Student: A lone tryptophan sits among the aromatic residues of this site on a ferritin family protein from a Candidatus Woesearchaeota archaeon.

The target sequence is: MEKEFIEALKYALDFEIKGEKIYRSIAENSEDEFVKNTFNGLADDEVVHEKVIKEYMEGKADFSALQKVTLDPKRFFGTVTEEFKQRAKKHGAELKPFDTGIELEKQSIAYYKEQFGKAKTEEAKKFFEFLIKQEEFHLKTLQEAKDFLGDPENFYVEFERWSLEG

The starting minibinder, 87 residues long, is: QLERIKRLIARLQRKINRVEEKLARVQKRIDENPGSPPGNEEDEEEASELQDELFDLQLKLFKAKLAYPVLEVKREEREEEKRERRQ

Computed backbone of the complex, before any changes:
Amino acid sequence: MEKEFIEALKYALDFEIKGEKIYRSIAENSEDEFVKNTFNGLADDEVVHEKVIKEYMEGKADFSALQKVTLDPKRFFGTVTEEFKQRAKKHGAELKPFDTGIELEKQSIAYYKEQFGKAKTEEAKKFFEFLIKQEEFHLKTLQEAKDFLGDPENFYVEFERWSLEG
Amino acid sequence: QLERIKRLIARLQRKINRVEEKLARVQKRIDENPGSPPGNEEDEEEASELQDELFDLQLKLFKAKLAYPVLEVKREEREEEKRERRQ
């Protein structure tokens, strides 16, 4: 494993640790179950990424171990339907945590895309492509949650349009 | 409209389950056959395609489950408006 790749992995690990701590803190400080579930789910994913990056750096895991990490929307979604309905009625939702998360995910994605472009081996390219896919899912989750909380009526209009296309 | 979203959610969940089962089988083949480049490369590509499909399905399911309560609220608001006009 090249020295430059190892340095990139160390930096990626710092991104994941920072993200985990920020998302966990947001969840702990919120009284909103929707917000708590969203940010705890994101934090749990970051912990999985941290473990996989560490094991990869130590030679204990290969690329196939990364492909076993799955996205599971049940962490974001499986608990309280009535609370979602009450959230759809409210105005002036707490949106700043979502802006923080979106910014963090955009920074991580930009870095991982840069590393993908610089990668010299197929292994390194696949590794950063995996991280890009994971963080793009996080970004889209945060964006959809923010749209729902900020303007539920427009969220439904956009959903209906989108669902007809796909 | 609510029933249509419920049917969509059910269909998406069934598709997700099928893709997850298929991915698990492909992953098992990868685990059992390390170091067989032509065969493992084909299995790794299939796993990547299934993960992409799963990503899309899970996002669709997430959006549908958020959209359902929004539609409920809109219907309740229309019923409240009808009652207010009668008064």

How are changes judged?

Tutor: Structures and outcomes alike are computer predictions of how the two proteins meet, not measurements. Each round alters the binder's best design so far and is compared with it.

Student: What does I30->M + A67->L do?

Tutor: It is expected to reduce affinity. Position 30, in helix 1, only grazes the target either way. In helix 2, leucine extends alanine's contact with target F159 to F155 and Y156, but binder V70 loses target P152 and Y156, perhaps through crowding.

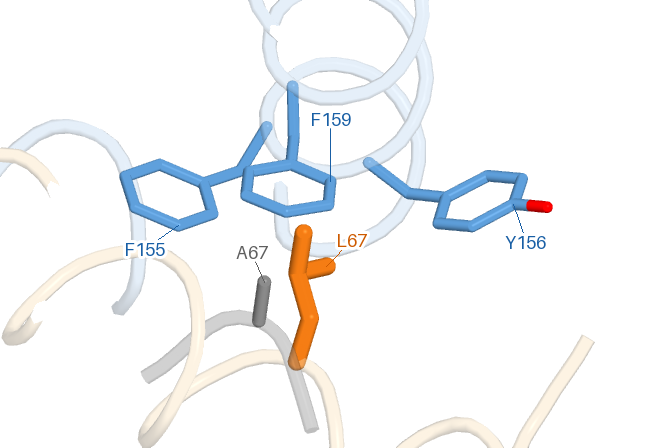
A67->L is shown with the old side chain gray, the new one orange, and target F155, Y156 and F159 blue. Throughout, dashed lines are the polar contacts of just the one model drawn; only those that persist from model to model count as bonds in the text.

Student: And Q27->F + V70->M?

Tutor: Predicted affinity hardly moves, so the starting design stays. In helix 1, phenylalanine trades a hydrogen bond to the target's S64 backbone for contact with Q67. In helix 2, methionine leaves target F148 and reaches A88 and E153.

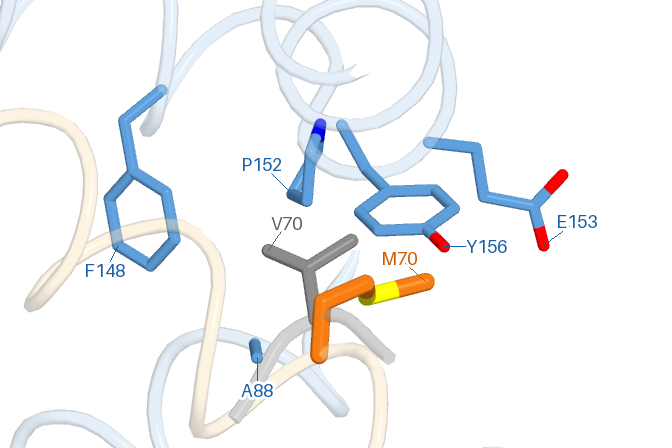
V70->M appears with target A88, F148, P152, E153 and Y156.

Student: What about E44->Q + Q51->I, in helix 2?

Tutor: This pair is expected to enhance affinity and is carried forward. Both positions lose hydrogen bonds to target Q67, and position 44 loses its salt bridge to K126, but isoleucine reaches target F130. That hydrophobic contact may help, though neither change is tested alone.

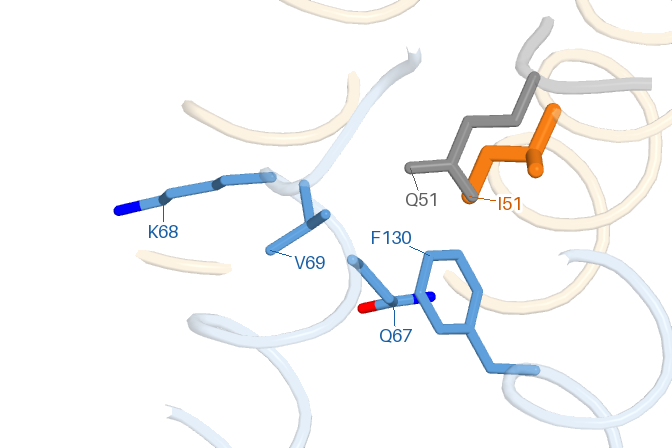
Q51->I is drawn beside target Q67, K68, V69 and F130.

Student: How does F62->A + A67->F fare?

Tutor: By the model, it is far less likely to bind. Removing the ring at 62, in helix 2, gives up target T141, E144 and A145, while the ring at 67 adds F155. The binder shifts, losing its polar bonds to target K133. Either change could be responsible.

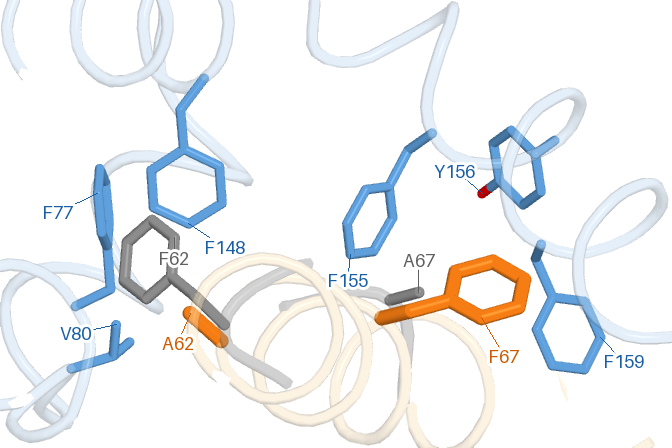
F62->A + A67->F, with the old binder overlaid on the new pose, appears near target F77, F155, Y156 and F159.

Student: And K63->F, in helix 2?

Tutor: Expected affinity falls. The ring touches target F34, F77, F148 and F155, but lysine's salt bridge to target E144 disappears and the binder moves. Extra aromatic contact apparently cannot make up for that.

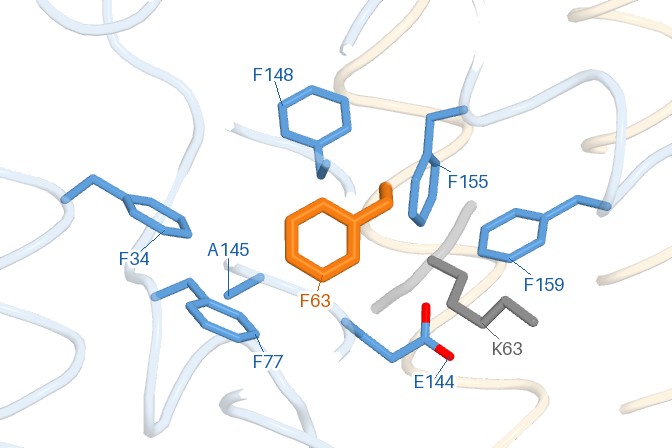
K63->F is shown among target F34, F77, E144, F148 and F155.

Student: What happens with Q44->N?

Tutor: Binding is about as likely, by the model, so glutamine stays. The shorter amide rests against target K126, which glutamine only brushes here.

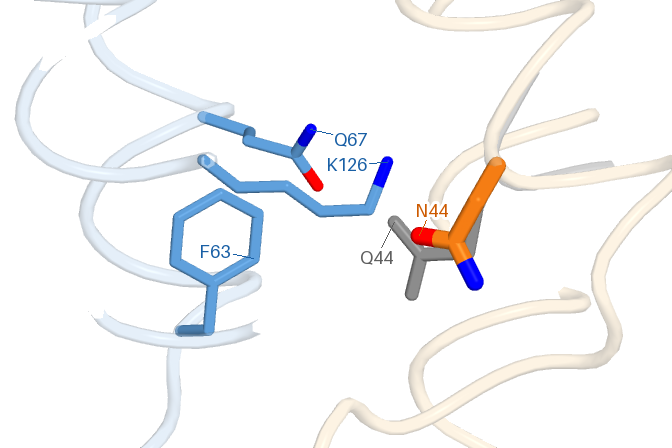
Q44->N appears with target F63, Q67 and K126.

Student: And D52->Q, in helix 2?

Tutor: Expected affinity is much the same, and aspartate is kept. The neutral amide forfeits a salt bridge to target K133, suggesting that this charge pair contributes little.

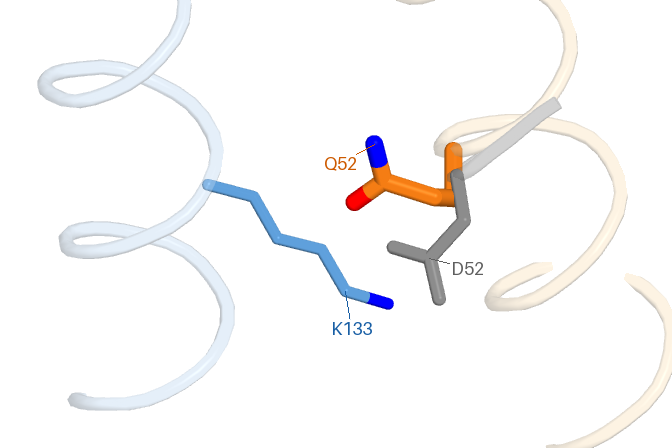
D52->Q is drawn beside target K133.

Student: What about Q27->F alone?

Tutor: The model makes it more likely to bind, and it joins the best design so far. Where glutamine touches only target K68, the ring lies against Q67, K68 and L71, plausibly covering their nonpolar carbons. The binder's loop also gains contact with target E123. In the earlier round, V70->M may have masked the benefit, or the ring may need the changes at 44 and 51.

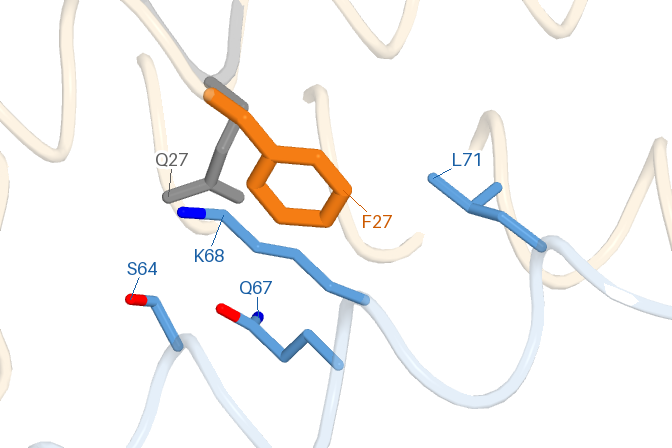
Q27->F is shown with target S64, Q67, K68 and L71.

Student: What does I5->V do in helix 1?

Tutor: It leaves predicted affinity about level, and isoleucine remains. The smaller valine nearly lets go of target F159, while binder A67 picks up target Y156.

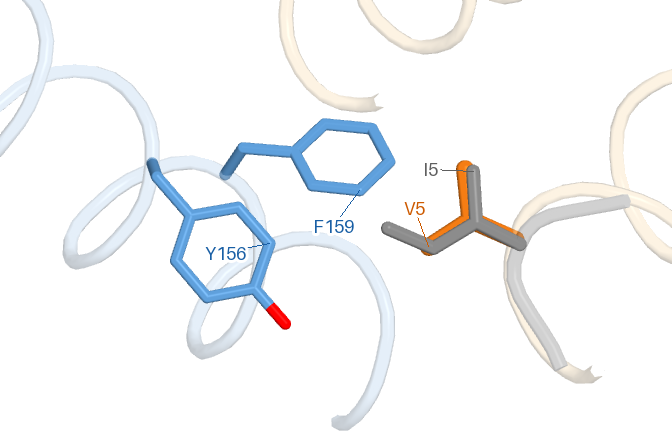
I5->V appears beside target Y156 and F159.

Student: And P69->G, in helix 2?

Tutor: That is expected to enhance affinity, and it is kept. Proline leans on target V80 and K85, whereas glycine scarcely touches anything, so local contacts do not explain the gain. Removing proline may let the helix settle differently: binder F55 and Q58 now reach target R75.

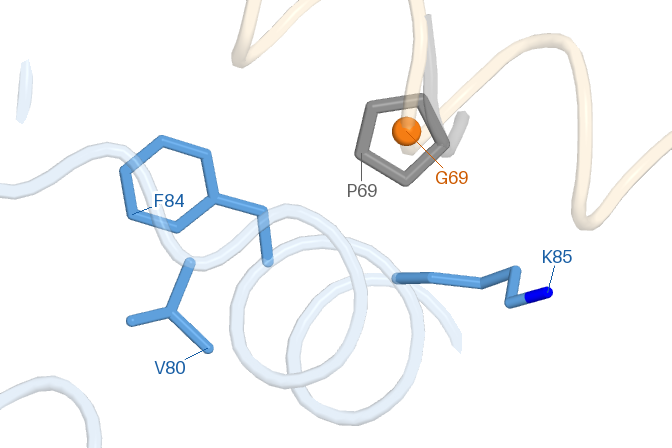
P69->G is drawn with target V80, F84 and K85.

Student: How about P37->V + F62->L?

Tutor: Binding becomes less likely, by the model. In the loop, valine loses proline's contacts with target E123 and K126. Leucine keeps target T141 but not E144 or A145, perhaps lacking the ring's reach. The two effects cannot be separated.

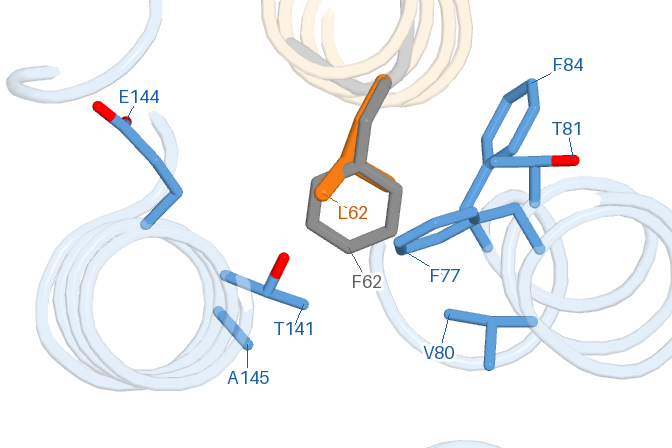
F62->L is shown near target F77, T141, E144 and A145.

Student: And L59->D + A67->L?

Tutor: Together they are expected to reduce affinity. Aspartate, in helix 2, turns a contact with target K140 into a salt bridge but sits near target E144, which may repel it. Leucine at 67 adds target Y156 and could share the blame.

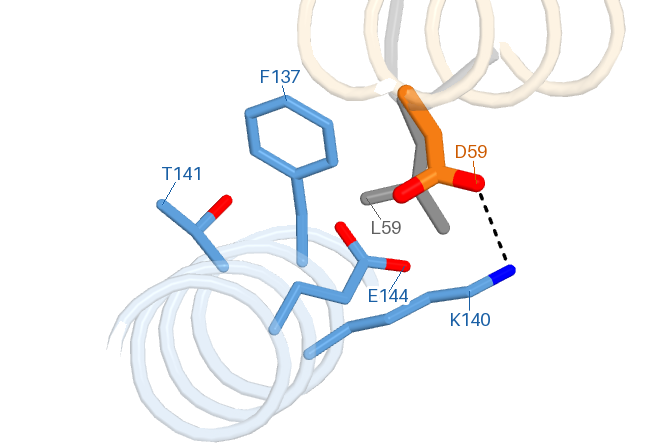
L59->D appears with target F137, K140, T141 and E144.

Student: What comes of F55->Y, in helix 2?

Tutor: No real difference in affinity is predicted, so phenylalanine stays. Both rings touch target T70, R75, K133, Q134 and F137, and the hydroxyl seems merely tolerated.

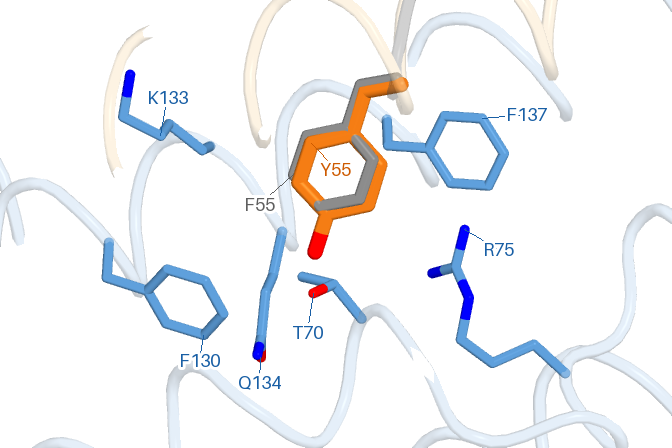
F55->Y is drawn among target T70, R75, K133, Q134 and F137.

Student: And L66->M, further along that helix?

Tutor: The model finds it about as likely to bind, and leucine is retained. Methionine swaps target F34 for E144 and A145 while keeping F84, F148 and F155. This aromatic patch appears to accept either hydrophobic chain.

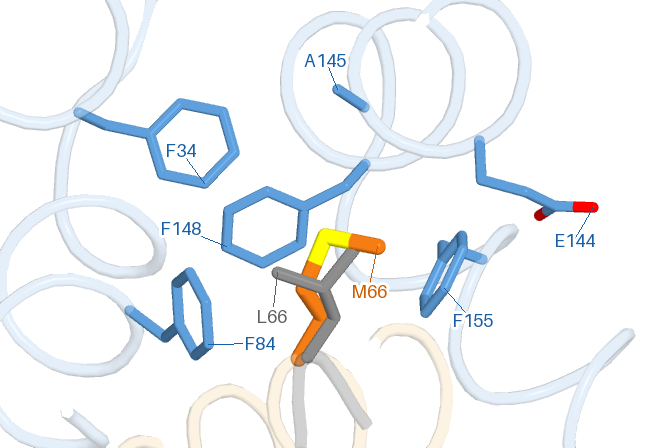
L66->M is shown with target F34, F84, E144, A145, F148 and F155.

Student: What does F27->S do?

Tutor: It is expected to reduce affinity sharply. Serine keeps target K68 but loses Q67 and L71, and the binder's loop releases target E123. A small polar group probably leaves exposed the surface that the ring covers.

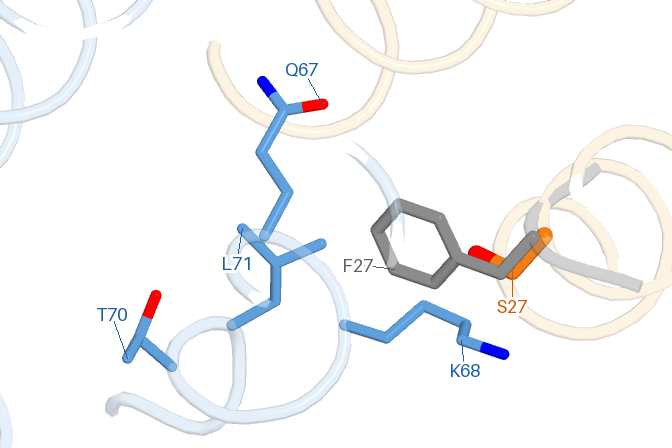
F27->S appears beside target Q67, K68, T70 and L71.

Student: How about K63->R + K65->M, in helix 2?

Tutor: Predicted affinity holds steady, and neither is adopted. Arginine, still positive, preserves the salt bridge to target E144 and reaches the tryptophan, W162. Methionine stays on target F84 while exchanging T79 for T81.

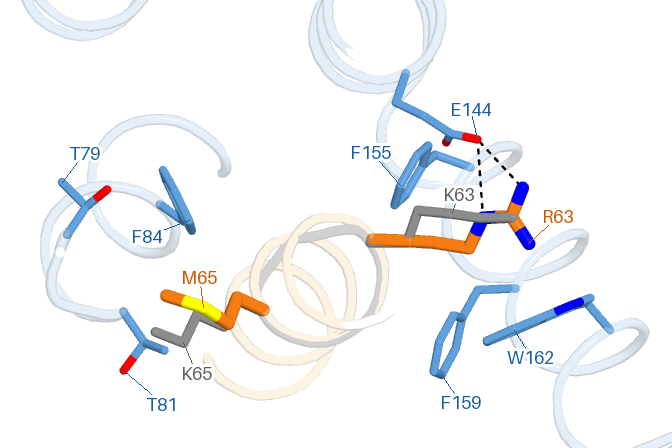
K63->R + K65->M is drawn with target T79, T81, F84, E144 and W162.

Student: And D31->E, in helix 1?

Tutor: By the model, binding is about equally likely, so aspartate stays. Either acid forms a salt bridge with target K68, and the longer one also lies against it.

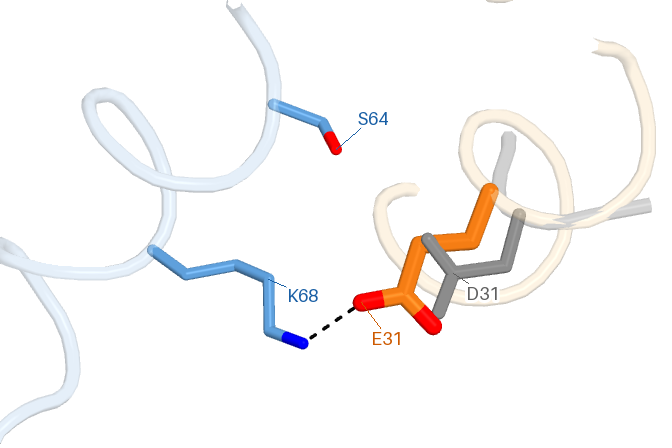
D31->E is shown near target S64 and K68.

Student: Which design comes out on top?

Tutor: The one carrying Q27->F + E44->Q + Q51->I + P69->G, which the model makes far more likely to bind than the start.

Its sequence is: QLERIKRLIARLQRKINRVEEKLARVFKRIDENPGSPPGNEEDQEEASELIDELFDLQLKLFKAKLAYGVLEVKREEREEEKRERRQ

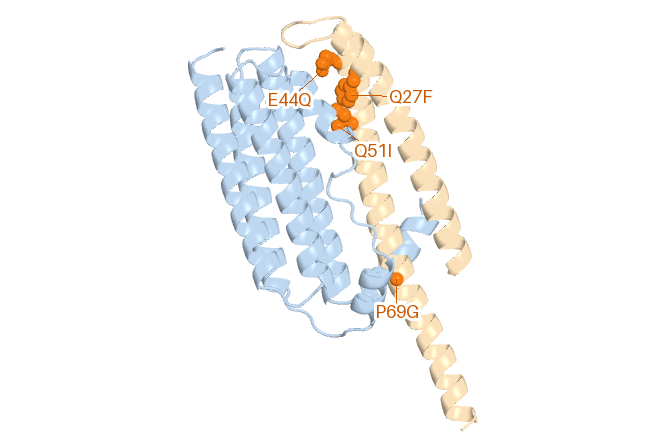
The whole complex shows the target pale blue and the binder pale orange, with side chains that differ from the start as orange spheres.

Student: So what does this target want from a binder?

Tutor: The predictions favor a long helix laid across the target's aromatic residues, supported by phenylalanine at binder position 27 against target Q67, K68 and L71. Along that helix they favor isoleucine at 51 together with glutamine at 44, and glycine over proline at 69. They accept either tested ring at 55, leucine or methionine at 66, and either acid at 31 in helix 1. They also favor a positive charge at 63 facing target E144.

They disfavor serine at 27 and phenylalanine at 63. Less certainly, because those changes come only in pairs, they argue against shrinking the ring at 62, enlarging the alanine at 67, replacing the proline at 37 or placing an acid at 59.